Researcher: How does the starting design sit on its target? It is a 63-residue minibinder against a PIN domain-containing protein from Chloroflexota.

Target sequence: MPLYARNDICVDSRLKVFLDTSVLFSAVHSETEGARLILKLGEAGIISLWIGTWVLQEMQNVLDRKSPKSIGGFALLLDRAQIQVGEKPEMQILRQAQSMLDYLPDAQVLAEALIIKADYMVSFDREHLLVGNPQLSPLPFPVGTAGDFLVWYKERLTKEK

Starting binder: MEERLRELARRRRILRKLKRLYREWKKEVESGDDSEDRKIFLEILKLIIKKIEEWERRARERR

The two are predicted to dock like this:
């Protein structure tokens, strides 16, 4: 942590972008261009891509069921895009996640994004996080689709001076 | 002093990678379907390249 603050270079100050299973599945099977482009930003070292152990397990389960031949491609994708796997969230982080959503099955994935202190979470199919609920505690980062992230990141870079 | 030289080398390596990536993706945009996501991606690369070059310029002036 202190070493990063001393240098203040783009590698040390990279955005932490959390990806869920829907984004990984899309990228492995080339289903959306946005997901592929986000991975290219990670591969280039421009942003820091993250998943958690729950997302990793969920992806393995989905591939075993729907597309077992894609497991090799998934492993290559993780390596090339430099995707990091975060720590398992403690119970305190899990309870924090539960206070921010009204759909408990998303709590594990949200907690994984919280523990790595993500700057953005990308998802295609977690409606309760994408829409949100204004009566609940606010999320500390935006949630959007791959296309939403690309627009957001471009605007952020344009405003930074 | 030695830390500053390593930092400069790292920034130049990243800059070379980004410029190569920009040229490759620019060719794709020019030769294929011109998707909105690809255009935004190209703008992102262009903006980042510009920011790194500015950081290098300012680093020289602070010295």

Modeller: All the structures and binding effects here are computed predictions, not measurements. The binder's second helix lays I40, F41, I44, L47 and I48 across a largely hydrophobic target surface that includes L37, L41, I46, L150, Y153 and L157. From its first helix, W25 rests against target R36, L37 and K40, and E28 forms a salt bridge with target R36.

Researcher: Is the binder's R11W/L47F pair of replacements predicted to weaken or strengthen binding?

Modeller: Neither; predicted binding is steady, so we keep the starting sequence as the working design. In the first helix, R11 only grazes the target, whereas W11 meets target L3. In the second, F47 keeps the leucine's contact with target L157 and adds T158. But the pose shifts and binder K51 loses its contacts, perhaps offsetting those gains.

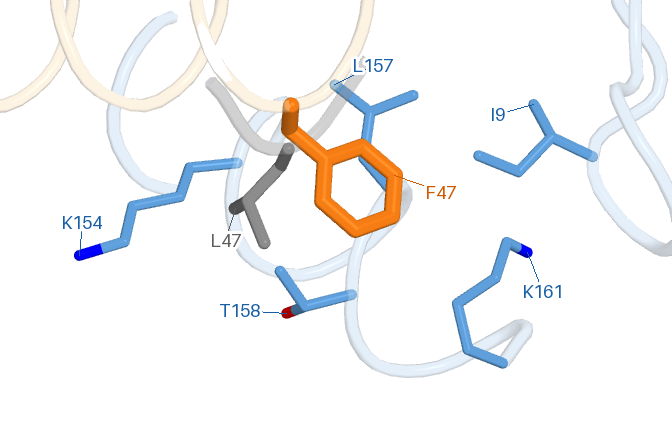
L47F near target L157 and T158, with the old side chain gray, the new one orange and target residues blue. Only one of the repeated predictions is pictured each time, with dashes for its possible hydrogen bonds; the description keeps to bonds found in a majority of the models.

Researcher: Could I44V give the binder a tighter predicted hold?

Modeller: No, a looser one, so it is dropped. I44, midway along the second helix, touches target L150, Y153, K154 and L157. Valine, one carbon shorter, loses both leucines and probably leaves this hydrophobic patch underfilled.

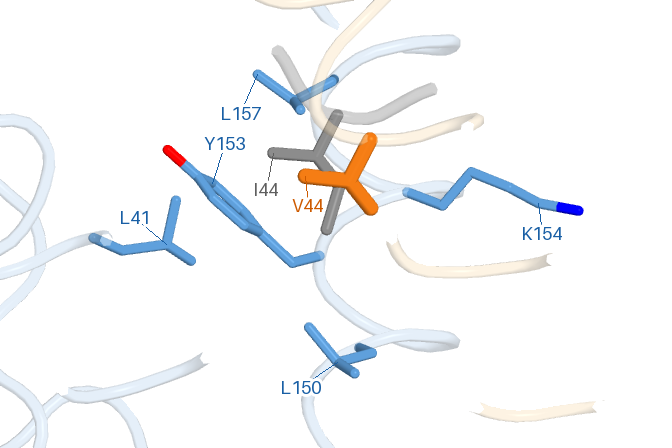
I44V among target L150, Y153, K154 and L157.

Researcher: Would F41L/I44L be expected to bind less well than the working design?

Modeller: Yes, far less well in the prediction, and no reliable pose emerges. F41, also on the second helix, normally covers target L37, K40 and L41, beside the I44 patch. Both replacements are hydrophobic, so shape seems to matter, though neither can be blamed separately.

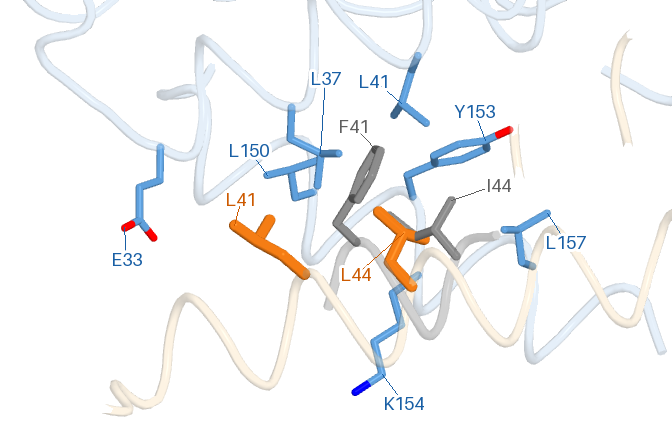
F41L and I44L with target L37, L41, L150 and Y153.

Researcher: Does the K51R variant bind more tightly in the model?

Modeller: No, predicted binding is essentially unchanged, and lysine stays. Farther along the second helix, both side chains hydrogen-bond to the backbone of target L157 and E160. Arginine adds a salt bridge with E160, which may be worth little where water competes for the charges.

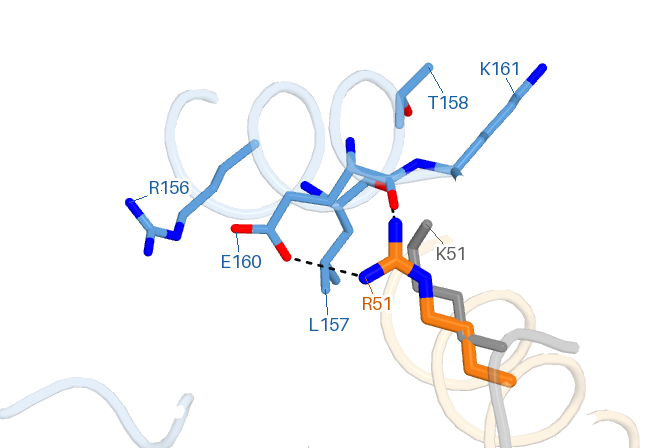
K51R beside target L157 and E160.

Researcher: Does F41V weaken or strengthen predicted binding?

Modeller: It weakens it in the model, so phenylalanine stays. Valine retains target L37 but loses K40 and L41, suggesting this position needs reach.

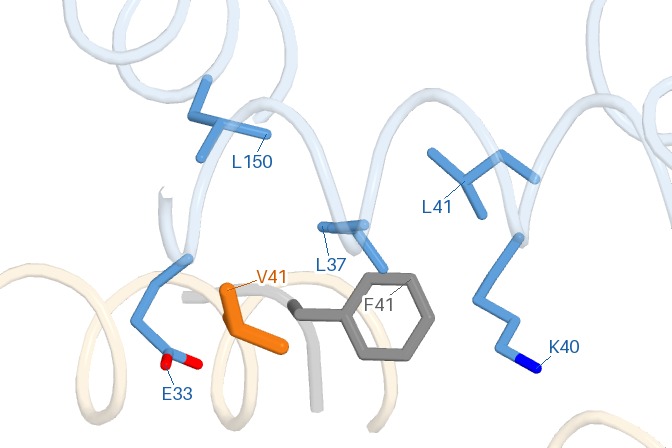
F41V facing target L37, K40 and L41.

Researcher: Could R4L/E28R tighten the predicted hold?

Modeller: Yes, the modelled hold is tighter, and this becomes the working design. Position 4, in the binder's opening loop, has no lasting target contact before or after. R28 gives up the glutamate's salt bridge with target R36 and finds no new partner. The contacts don't explain the gain.

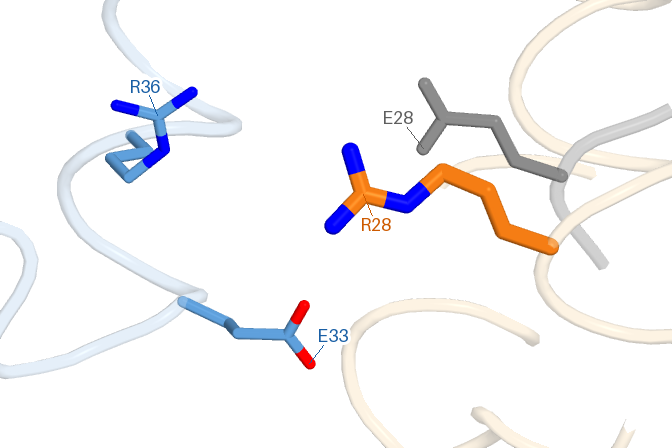
E28R near target E33 and R36.

Researcher: Would I48W be expected to bind less well?

Modeller: No, it is predicted to bind better, and we carry it forward. On the second helix, I48 lies against target I46, Y153 and L157. Tryptophan keeps I46 and L157 and hydrogen-bonds to Y153, so combining a nonpolar surface with a polar group may suit this spot. Binder K51 also trades its earlier contacts for a salt bridge with target E160.

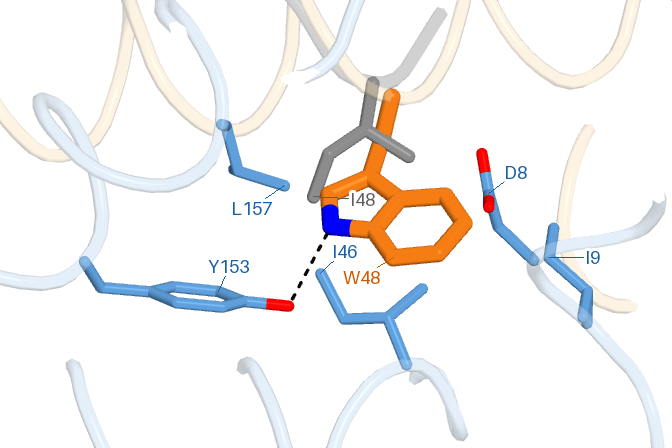
I48W with target I46, Y153 and L157.

Researcher: Does the I44R/K51R variant bind more tightly in the model?

Modeller: No, predicted binding is far weaker, with no dependable pose, so it is discarded. K51R was tolerated in an earlier design, which casts suspicion on I44R. It would put a charge where isoleucine nestles among target L150, Y153 and L157, close to the positive K154.

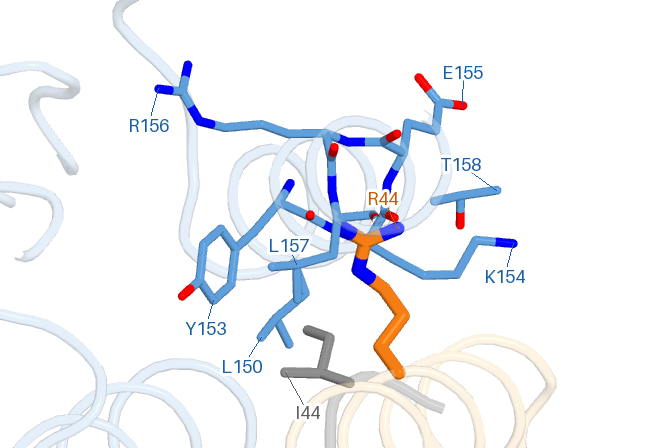
I44R laid onto the earlier design's pose, near target L150, Y153, K154 and L157.

Researcher: Is R11N/W48K predicted to weaken or strengthen binding?

Modeller: Neither; it is steady in the model, and the working design stands. N11 loses the arginine's hydrogen bond to the backbone of target I9. K48 keeps only target I46, while binder K51 swaps its salt bridge back for its original contacts. That may compensate, so tryptophan's hydrogen bond doesn't look indispensable.

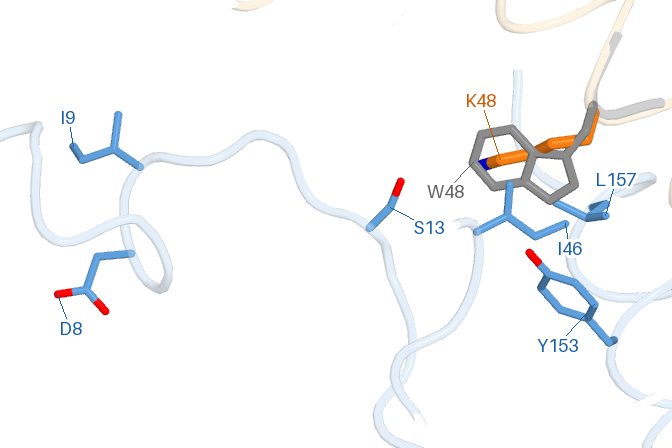
W48K near target I46, Y153 and L157.

Researcher: Could D37A give a tighter predicted hold?

Modeller: No, a far looser one, without a trustworthy pose, so aspartate stays. D37 sits near the start of the second helix, against target L150. Alanine removes both reach and negative charge, and either might matter; that modest contact hardly explains so large a loss.

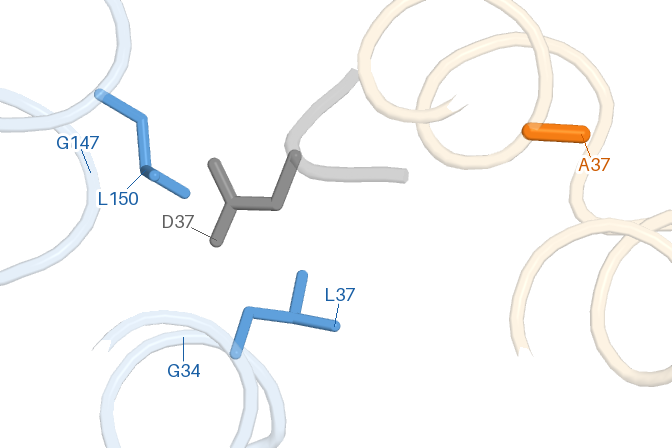
D37A laid onto the earlier design's pose, near target G34, G147 and L150.

Researcher: Would E7R/L47I be expected to bind less well?

Modeller: No, about as well in the prediction, and neither is adopted. In the binder's opening loop, E7 touches target I9, whereas R7 forms a salt bridge with target D12. I47 settles against target L157, which leucine now only brushes. Binder K51 loses its salt bridge, so these may be small changes that balance.

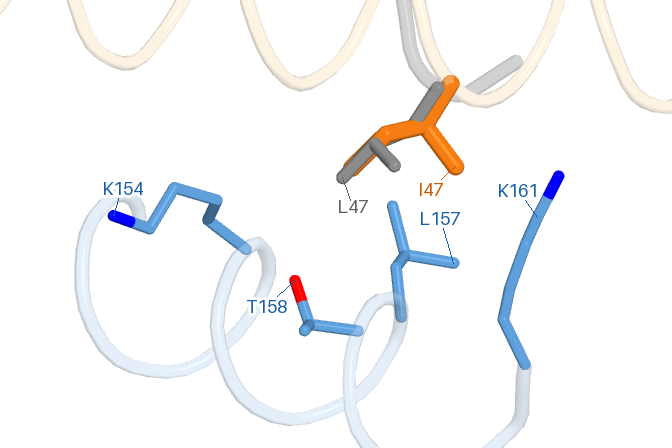
L47I near target K154, L157 and T158.

Researcher: Does the E7D/D37E variant bind more tightly in the model?

Modeller: No, predicted binding is essentially unchanged, and we keep the working design. D7 lets go of target I9, and binder K51 again loses its salt bridge. E37 retains target L150, adds G147 and hydrogen-bonds to the backbone of G34. Unlike alanine, glutamate preserves charge and reach, which may be why it is tolerated.

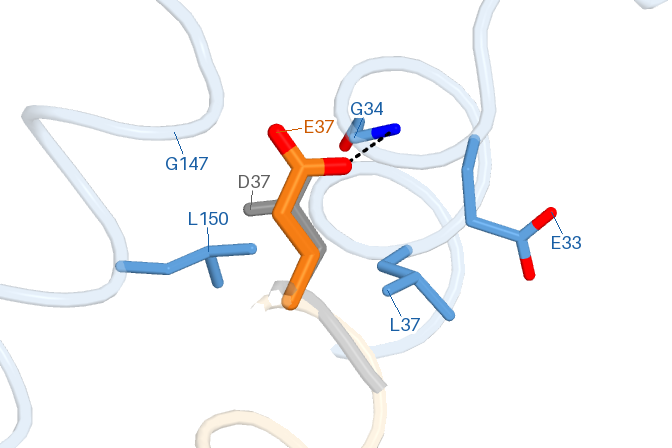
D37E with target G34, G147 and L150.

Researcher: Does R11L/E43W weaken or strengthen predicted binding?

Modeller: Neither; the prediction is steady, so both are set aside. L11 loses the hydrogen bond to target I9 and just skims V11. On the binder's second helix, W43 keeps the glutamate's contact with target K154 and adds L157. However, binder I44 loses target L150 and K154, and binder K51 its salt bridge, so added bulk may merely redistribute contact.

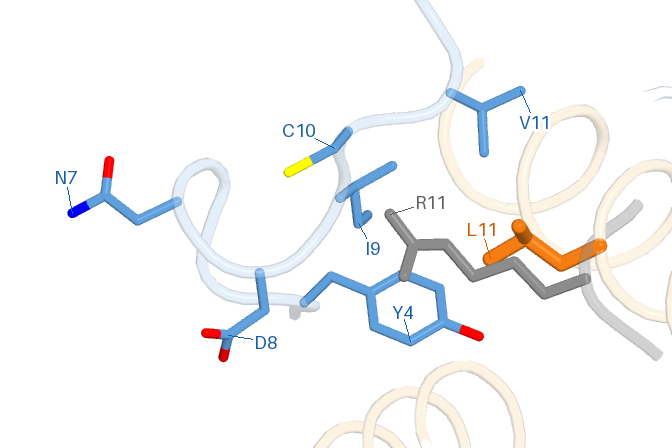
R11L near target I9 and V11.

Researcher: Could I14Y/K51L tighten the predicted hold?

Modeller: No, the modelled hold is looser, and the pair is dropped. On the first helix, I14 scarcely reaches the target, while Y14 contacts target I9 and A44 and hydrogen-bonds to the latter's backbone. Leucine at 51 cannot pair with target E160. The pose shifts too, and binder K17 leaves target A44. That salt bridge has vanished harmlessly before, so it seems an incomplete explanation.

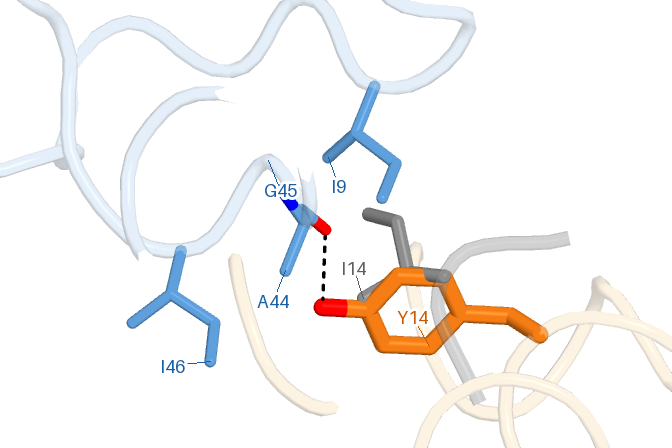
I14Y near target I9, A44 and I46.

Researcher: Would D37S/L45F be expected to bind less well?

Modeller: Yes, far less well in the prediction, so neither is kept. On the second helix, F45 presses against target L41 and A44, where leucine only grazed L41. S37, though, nearly loses target L150. This echoes alanine and suggests a small, neutral side chain is inadequate at 37, although F45 could contribute.

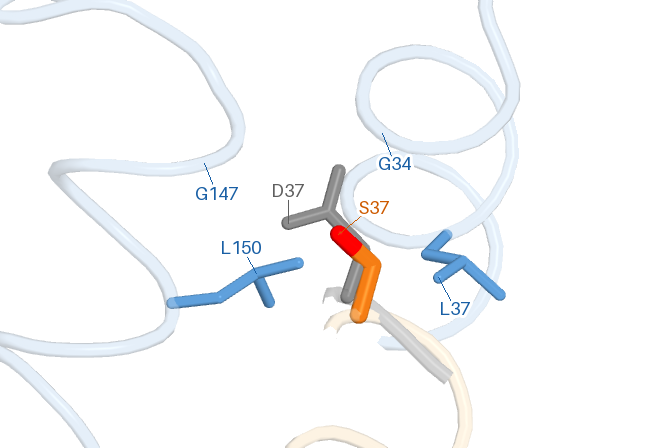
D37S near target L37 and L150.

Researcher: Does the E7N/W25E variant bind more tightly in the model?

Modeller: Yes, it is predicted to bind more tightly and becomes the working design. N7 gives up target I9. W25, by now resting only on target L37, becomes a glutamate that forms a salt bridge with target K40. The pose shifts, bringing binder L4 against target R14 and binder R20 into a salt bridge with target E43. Better charge pairing is plausible, but neither replacement is isolated.

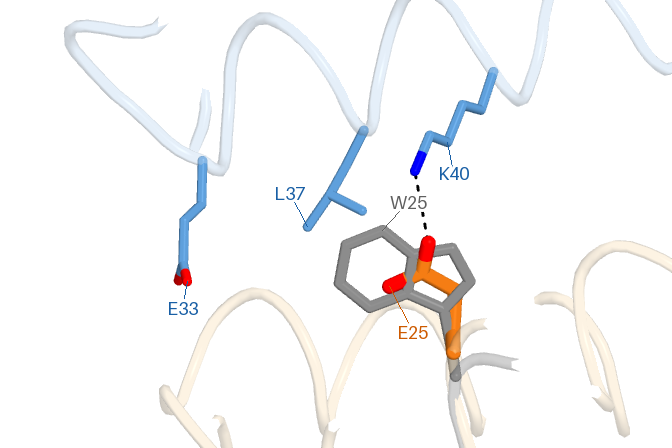
W25E with target E33, L37 and K40.

Researcher: Is R20M/L21A predicted to weaken or strengthen binding?

Modeller: Neither; modelled binding is steady, and the working design stands. These first-helix replacements remove R20's salt bridge with target E43 and L21's contact with target K40. Binder E24 now pairs with target K40, and binder E25 with target R36, possibly making up the difference.

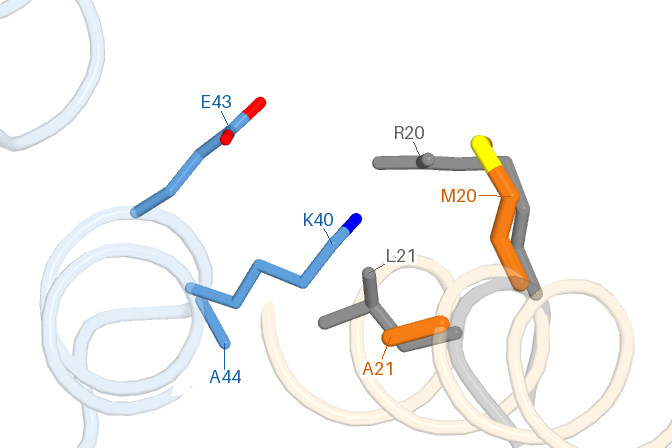
R20M and L21A near target K40, E43 and A44.

Researcher: Could K17R/F41M give a tighter predicted hold?

Modeller: No, the predicted hold stays similar, so neither is carried forward. On the first helix, R17 touches target A44 and hydrogen-bonds to the backbone of target E43, just as lysine does, though binder R20 loses its salt bridge. M41 loses target K40 but keeps L37 and L41. Methionine apparently supplies the reach valine lacks.

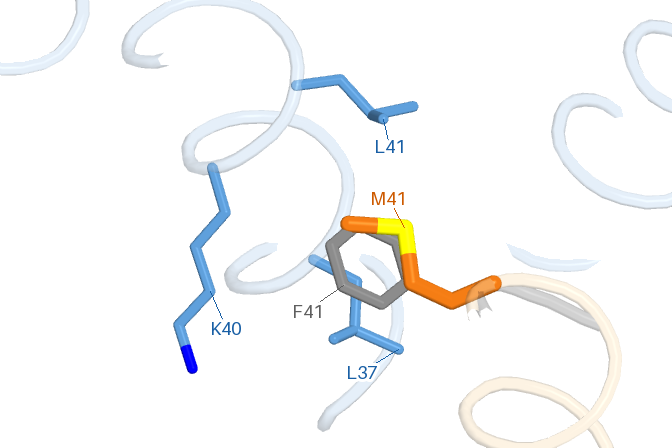
F41M facing target L37, K40 and L41.

Researcher: Which design comes out best, and what does this target want?

Modeller: The best carries R4L/E7N/W25E/E28R/I48W. It has a confidently modelled interface and is predicted to bind far better than the start.

Final binder: MEELLRNLARRRRILRKLKRLYREEKKRVESGDDSEDRKIFLEILKLWIKKIEEWERRARERR

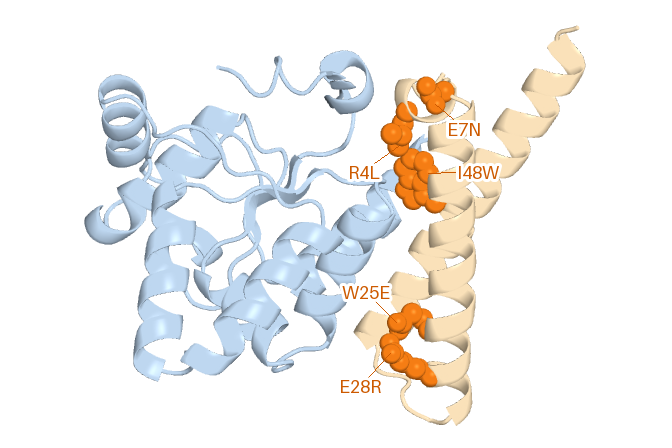
The whole final complex, with the target pale blue, the binder pale orange and side chains that differ from the start as orange spheres.

Modeller: The predictions favor an interface carried by the binder's second helix. They favor isoleucine at 44 against target L150, Y153 and L157, and a far-reaching hydrophobic residue at 41, phenylalanine or methionine, across target L37 and L41. Position 37 does best with aspartate or glutamate beside target L150. At 48, tryptophan improves on isoleucine, though lysine is tolerated in a paired change. On the first helix, glutamate at 25 facing target K40 belongs to a favored pair.

They argue against valine at 41 or 44 and alanine at 37. Paired replacements also caution against leucine at both 41 and 44, arginine at 44 and serine at 37. Binder positions 7, 11 and 47 look permissive, and an extra contact at the edge is by itself no reason to expect tighter binding.